Substitutions in a minibinder against a pentatricopeptide repeat protein

The target was a pentatricopeptide repeat-containing protein from Lamiales.

Target sequence: MTNRCKALMKQIICFSAENKSLSLKLAAWVKSTSPRRTDWLSVLKELERLNHPLYFEVAEHAFTEESFEANIRDYTKIIHCYSKENRLREAENALTAMKNRGFVCDQVTLTALIHMYSKAGNLKLRGRYI

Starting binder sequence: SNEELFMSILESLDKAADKSPELYEKFMRTLETYYGVKLAILDEAEEEEEEDEEEYERKMARVERKFAAAFKKFEAELAALQ

Co-folded model of the target and the binder:
């Protein structure tokens, strides 16, 4: 992990919910370091390893950055993470964002959605459109 | 298309839930098994970012073919229940 990624990880770990939005800190870090895709992947991988509660806010910010260049595998990953937390609405929003980017829904993404809908209980499965 | 496959899986799961809880649970375990394999392939690719993209696609296509065969078997078993 590079020093600039280590510095951001320190800020995230020390972040207080009583402070201002993490997005301001992320924007400042982006401006000062001009991170590459690999920098984002490093930070996200570490947050996932730690099961850190701010993983989703950081991931969502990364998706807004052109330097991240989100691909279909990135969408699959975040949809899986939302599914693991039973966050159906957020997983569906990520799917919509994926389709708006012109990515074709692949079998990995579809399997993740089936798994998540199934865990959500007795929802009528056919009523859930992609 | 993948959307058509998705709707077919959902329809068959709904039918199995009504007709055979055992068959439903068997296929749900199959779904979870293949989902786990796909995630492992994804995690491996993330660790080897400089690795062959063709290798990733080949591994994923193999798993997708195996899943398709499992789904076809599930549909046949479901149809046999009348």
């Amino acid at each position: 992990m590079t020093n600039r990624c280590k510095a951001l990880m320190k800020q995230i770990i020390c972040f207080s919910a009583e402070n201002k939005s993490l997005s301001l800190k992320l924007a400042a870090w982006v401006k000062s370091t001009s991170p590459r895709r690999t920098d984002w992947l490093s930070v996200l991988k570490e947050l996932e390893r730690l099961n850190h509660p701010l993983y989703f806010e950081v991931a969502e910010h990364a998706f807004t950055e052109e330097s991240f260049e989100a691909n279909i595998r990135d969408y699959t990953k975040i949809i899986h993470c939302y599914s693991k937390e039973n966050r159906l609405r957020e997983a569906e929003n990520a799917l919509t964002a994926m389709k708006n980017r012109g990515f074709v829904c692949d079998q990995v993404t579809l399997t993740a959605l089936i798994h998540m809908y199934s865990k959500a209980g007795n929802l009528k499965l056919r009523g859930r459109y992609i | 298309s993948n959307e058509e496959l998705f709707m077919s899986i959902l329809e068959s799961l709904d039918k199995a839930a009504d007709k055979s809880p055992e068959l439903y649970e068997k296929f749900m375990r199959t779904l979870e098994t293949y989902y786990g394999v796909k995630l492992a392939i994804l995690d491996e690719a993330e660790e080897e970012e400089e690795e062959d993209e063709e290798e990733y696609e080949r591994k994923m296509a193999r798993v997708e073919r195996k899943f398709a065969a499992a789904f076809k078997k599930f549909e046949a078993e479901l149809a046999a229940l009348q």

Nothing here was measured in the laboratory; all structures and binding effects are computational predictions.

The first mutant, with the starting binder as the template, was Y56W. The binder's Y56, on helix 3, lay against target R73. The prediction flagged Y56W as probably looser than the template. No reliable bound arrangement emerged, so the cost of the larger ring could not be traced to a contact.

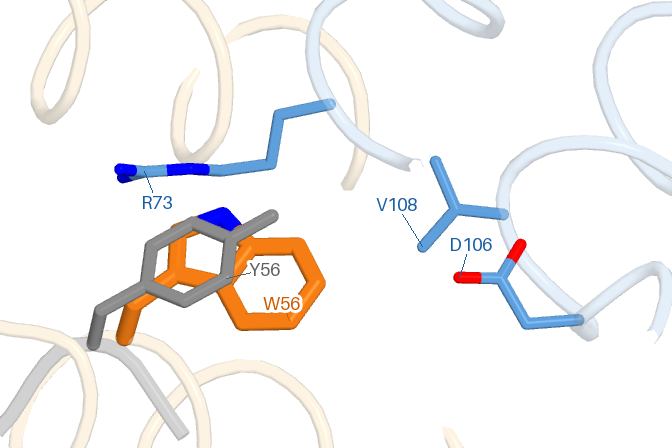
Y56W near target R73, D106 and V108, with the old side chain gray, the new one orange and target residues blue. Throughout, dashed lines are the polar contacts of just the one model drawn; some don't hold up in repeat predictions, and the text doesn't count them.

L39Y replaced a helix 2 leucine that rested on target H80. Where this substitution was made, predicted affinity slipped. The mutant could not be placed with confidence, leaving open whether the ring, its hydroxyl or its surroundings were responsible.

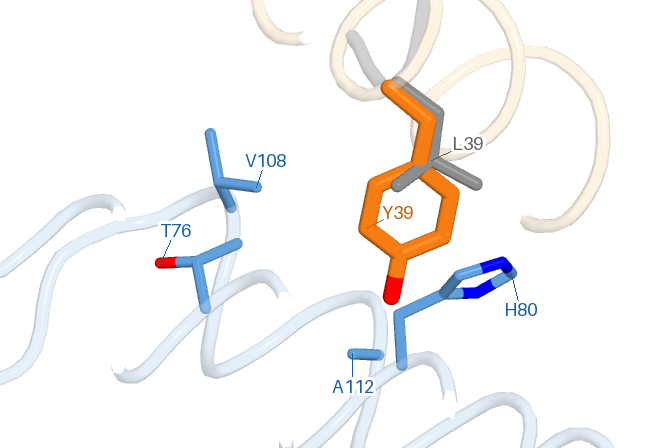
L39Y overlaid on the template's pose, with target T76, H80, V108 and A112.

F6V+L13N changed helix 1, where F6 sat among target L110, I114, Y117 and I130, and L13 only grazed I114. With both substitutions in, the template was predicted to be the better binder. The mutant's placement was uncertain. Shrinking one hydrophobic side chain and making another polar plausibly weakened a greasy contact surface, but their effects could not be separated.

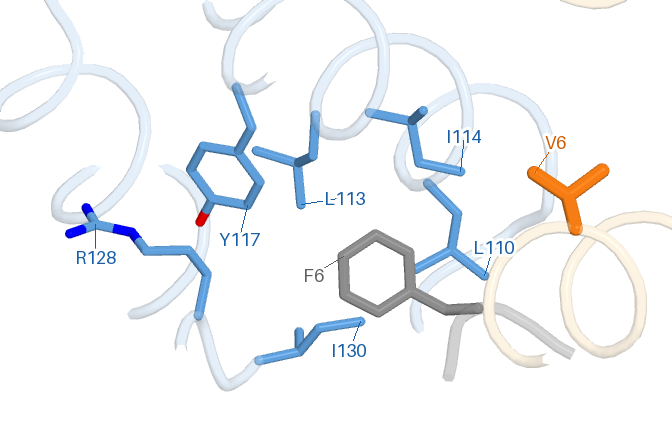
F6V overlaid on the template's pose, with target L110, L113, I114, Y117 and I130.

D14F+L39Y altered both D14, which formed a salt bridge from helix 1 to target R126, and the leucine against target H80. In the model, this mutant looked like a step backward. It had no dependable binding position, just as with L39Y alone, so the loss could not be pinned on removing the aspartate's charge.

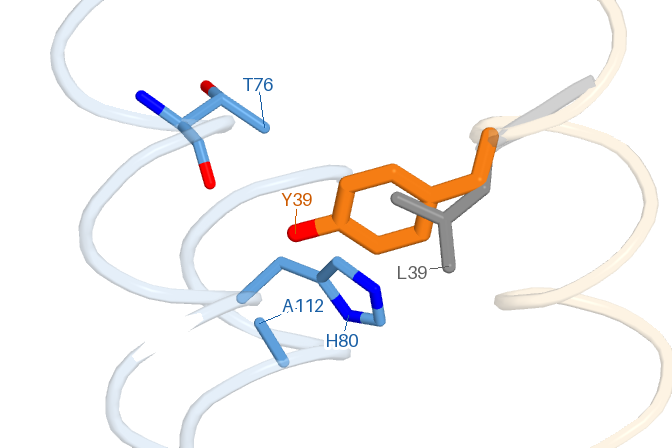
L39Y from D14F+L39Y, overlaid on the template's pose, with target T76, H80 and A112.

I9A trimmed a helix 1 isoleucine that leaned on target I114. Introducing it gave no real shift in predicted binding, and the template was kept. Alanine only brushed I114, and binder L5 lost contact with target Q107. Neither interaction seemed to contribute much.

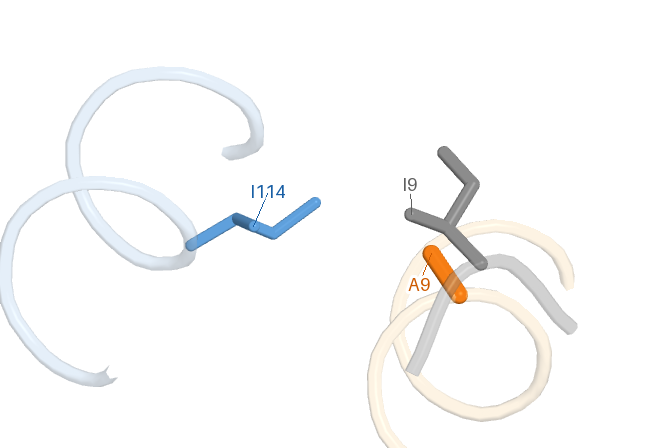
I9A beside target I114.

D14L+Y56W replaced the binder's partners for target R126 and R73, respectively. Computed binding deteriorated relative to the template, and no trustworthy complex was obtained. Leucine cannot form a salt bridge, but Y56W had already fared worse alone, so the part played by D14L was unclear.

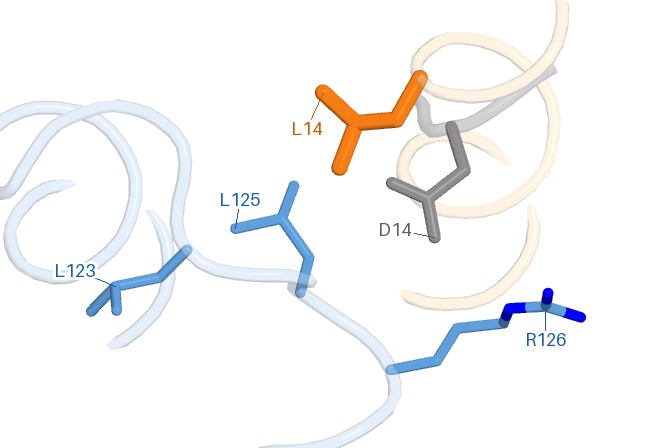
D14L overlaid on the template's pose, with target L123, L125 and R126.

E46Q+Y56W changed helix 2's E46, salt-bridged to target K77, along with the tyrosine on target R73. The prediction marked this pair as probably indistinguishable from the template, which stayed. The neutral Q46 merely skimmed target R73, D74 and K77, while W56 settled against R73. Tryptophan could therefore fit here, although the contacts did not explain why it fared better alongside E46Q.

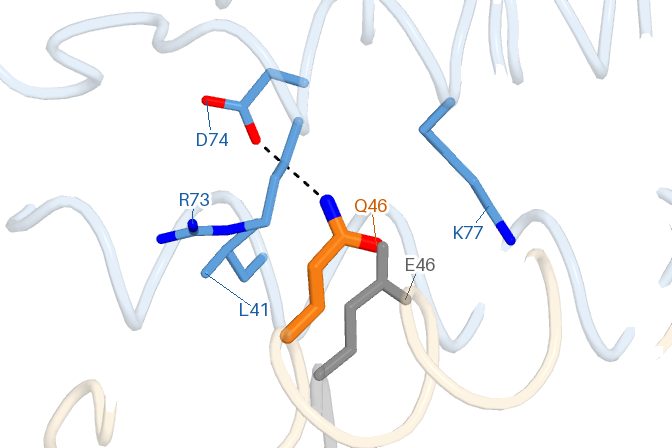
E46Q with target L41, R73, D74 and K77.

Y24F+L39F involved two helix 2 residues: Y24, in faint contact with target S118, and L39, on target H80. With these substitutions, predicted affinity was preserved, and the template did not change. F24 made no lasting contact, whereas F39 lay against target K77 and H80. Binder N2 traded its hydrogen bond to the target's C105 backbone for one to Q107 and left L110. Position 39 apparently had room for a ring.

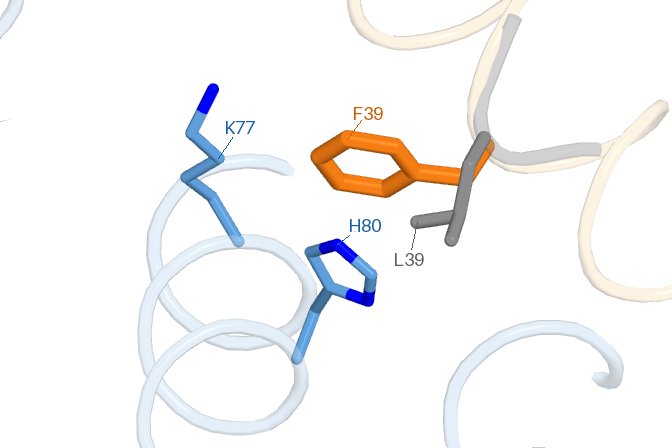
L39F with target K77 and H80.

Y35K replaced a helix 2 tyrosine that hydrogen-bonded to target H80 and pressed against H80, T111, A112 and H115. Once it was made, the template was predicted to be outperformed by a wide margin, and this mutant became the new template. K35 lay against target V108 and T111. On helix 1, N2 moved from target L110 to V104, F6 left I114 and gained C105 and D106, and L5 let go of Q107. A slender, flexible lysine may have let the binder seat better than a rigid ring had. A well-connected residue, in other words, was not necessarily the best one for its position.

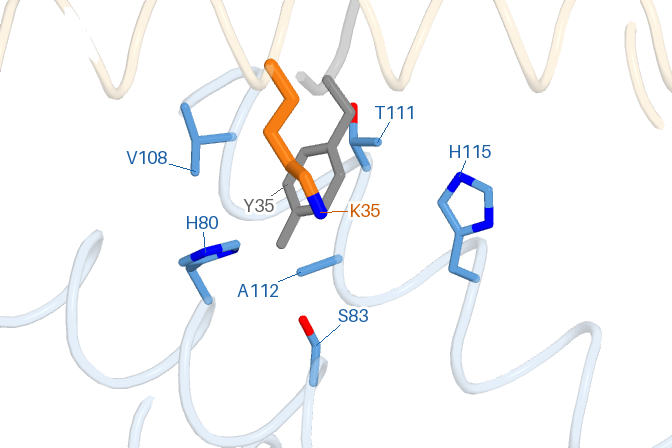
Y35K with target H80, S83, V108, T111, A112 and H115.

L5F enlarged a helix 1 leucine that now had no persistent target contact. This mutant looked like a large step backward in the prediction. F5 reached target Q107, but the binder shifted: N2 and F6 gave up target V104, C105 and D106 and returned to L110 and I114, while E3 met I130. The extra bulk may have pushed the binder into a less favorable position.

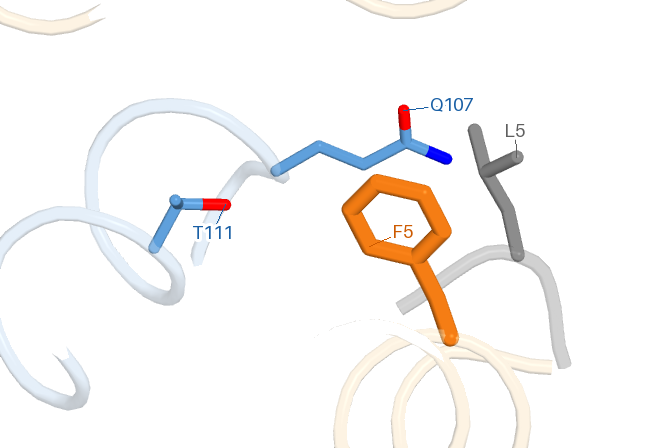
L5F with target Q107 and T111.

K38Y replaced a helix 2 lysine that hydrogen-bonded to target Q107 and lay along Q107 and V108. Introducing it brought a decline in predicted binding. Y38 kept those interactions and added target T111. The binder moved again, with helix 1 leaving target V104, C105 and D106 and meeting I114, and M28 reaching S118. The contacts gave no clear explanation, though lysine's flexibility or charge may have mattered.

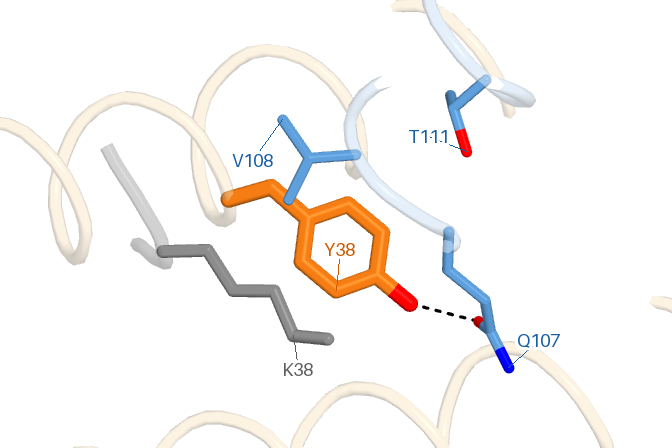
K38Y with target Q107, V108 and T111.

A45H+F67L changed A45, on helix 2 just within reach of target R73, and F67, on helix 3 against target Q107. Modelled binding deteriorated sharply relative to the template, and the mutant could not be positioned reliably. Crowding by histidine or lost support from the phenylalanine were both possible causes, but neither substitution was tested alone.

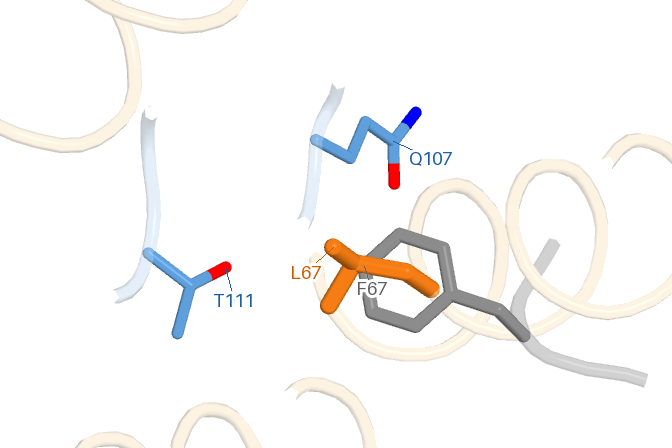
F67L with target Q107 and T111.

L39Y+A68Q altered L39, now resting on target H80 and V108, and A68, on helix 3 with no regular target contact. The prediction flagged the pair as probably much tighter than the template, and it became the new template. Y39 hydrogen-bonded to target E48 and lay against E48, K77, H80 and V108, while Q68 made no stable contact. The binder shifted, bringing N2 onto target L110 and F6 onto L113 and I114.

Helix 1 again left target V104, C105 and D106, so that loss alone could not explain the earlier declines. Tyrosine, combining a packing surface with a hydrogen-bond donor, was a plausible contributor, but Q68's role was not isolated. Since L39Y had fared worse in the starting binder, any benefit seemed to depend on context, perhaps on room freed by Y35K one helical turn away.

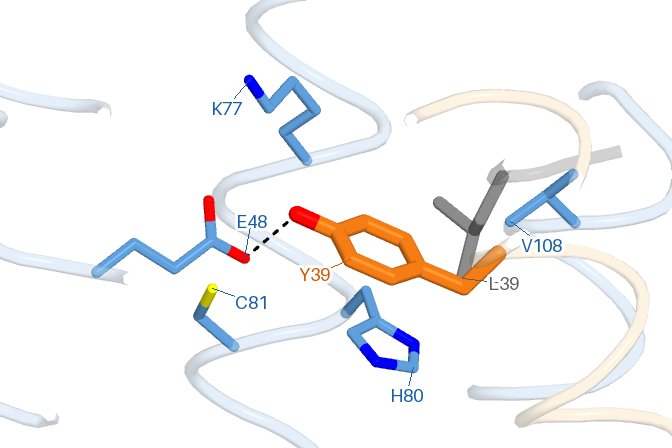
L39Y with target E48, K77, H80, C81 and V108.

L13R replaced a helix 1 leucine that lightly touched target I114 and S118. Where arginine was put in, predicted affinity fell. R13 hydrogen-bonded to the target's S118 backbone and reached across S118 and L123, but binder M60 lost its backbone hydrogen bond to target Q107. That loss, or the cost of partly burying a charge, may have outweighed the new contacts.

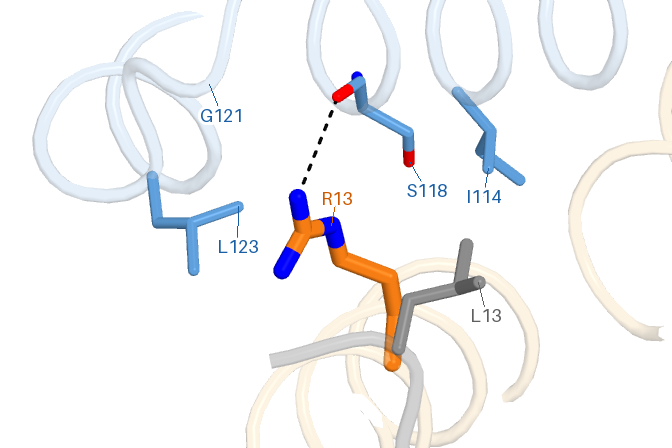
L13R with target I114, S118, G121 and L123.

E3R reversed the charge of a helix 1 residue that only grazed target I130. With this substitution, the template was expected to be matched as a binder, and it was retained. R3 had no consistent target contact, and binder F6 lost touch with target L110. Position 3 was probably too peripheral for its charge to matter.

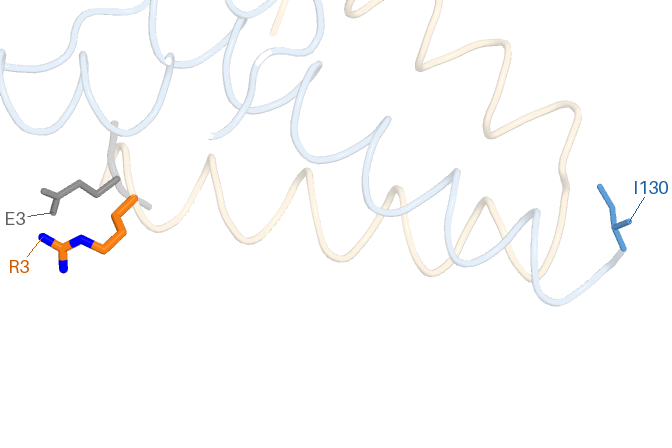
E3R beside target I130.

F6M+Y24F changed F6, nestled among target L110, L113, I114, Y117 and I130, and Y24, now hydrogen-bonded to the target's S118 backbone. The computed result looked like a wash, so the template stood. M6 held only target I114 and Y117, F24 just brushed S118, and binder L42 gained target V108. Methionine seemingly supplied enough hydrophobic surface, and the tyrosine hydroxyl appeared dispensable.

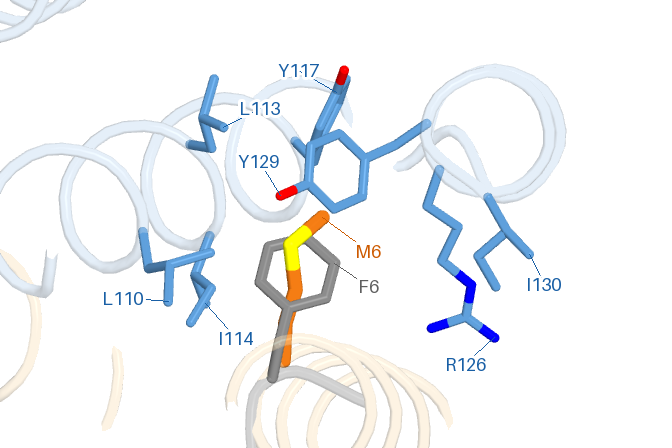
F6M with target L110, L113, I114, Y117 and I130.

The best design overall carried Y35K+L39Y+A68Q and was predicted to bind far better than the starting binder, with a confidently modelled interface.

Final binder sequence: SNEELFMSILESLDKAADKSPELYEKFMRTLETYKGVKYAILDEAEEEEEEDEEEYERKMARVERKFQAAFKKFEAELAALQ

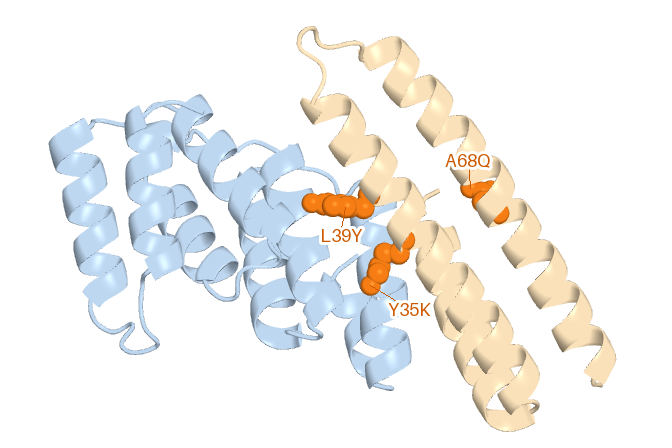
The whole final complex, with the target pale blue, the binder pale orange and side chains that differ from the start shown as orange spheres.

For this target, the predictions favored a flexible lysine over tyrosine at binder position 35. In the final complex, K35 hydrogen-bonded to target S83 and H115 and lay against H80 and A112. Alongside K35 and Q68, they favored tyrosine at 39, reaching target E48, and they preferred lysine to tyrosine at 38, beside target Q107 and T111.

The target's hydrophobic patch around I114 and Y117 was covered by binder F6, L10 and L31, and appeared to suit a sizeable nonpolar residue at position 6, either phenylalanine or methionine. Binder E11, E46, E47 and E53 paired with target R126, K77, K45 and R73, respectively, although the value of each salt bridge was not isolated. Binder positions 3, 9 and 24 appeared tolerant of the substitutions tried.

The predictions argued against phenylalanine at binder position 5, arginine at 13, and the pairs F6V+L13N and A45H+F67L. They also argued against adding bulk merely to gain contacts, since how the whole binder sat seemed to matter more than how much any one side chain touched.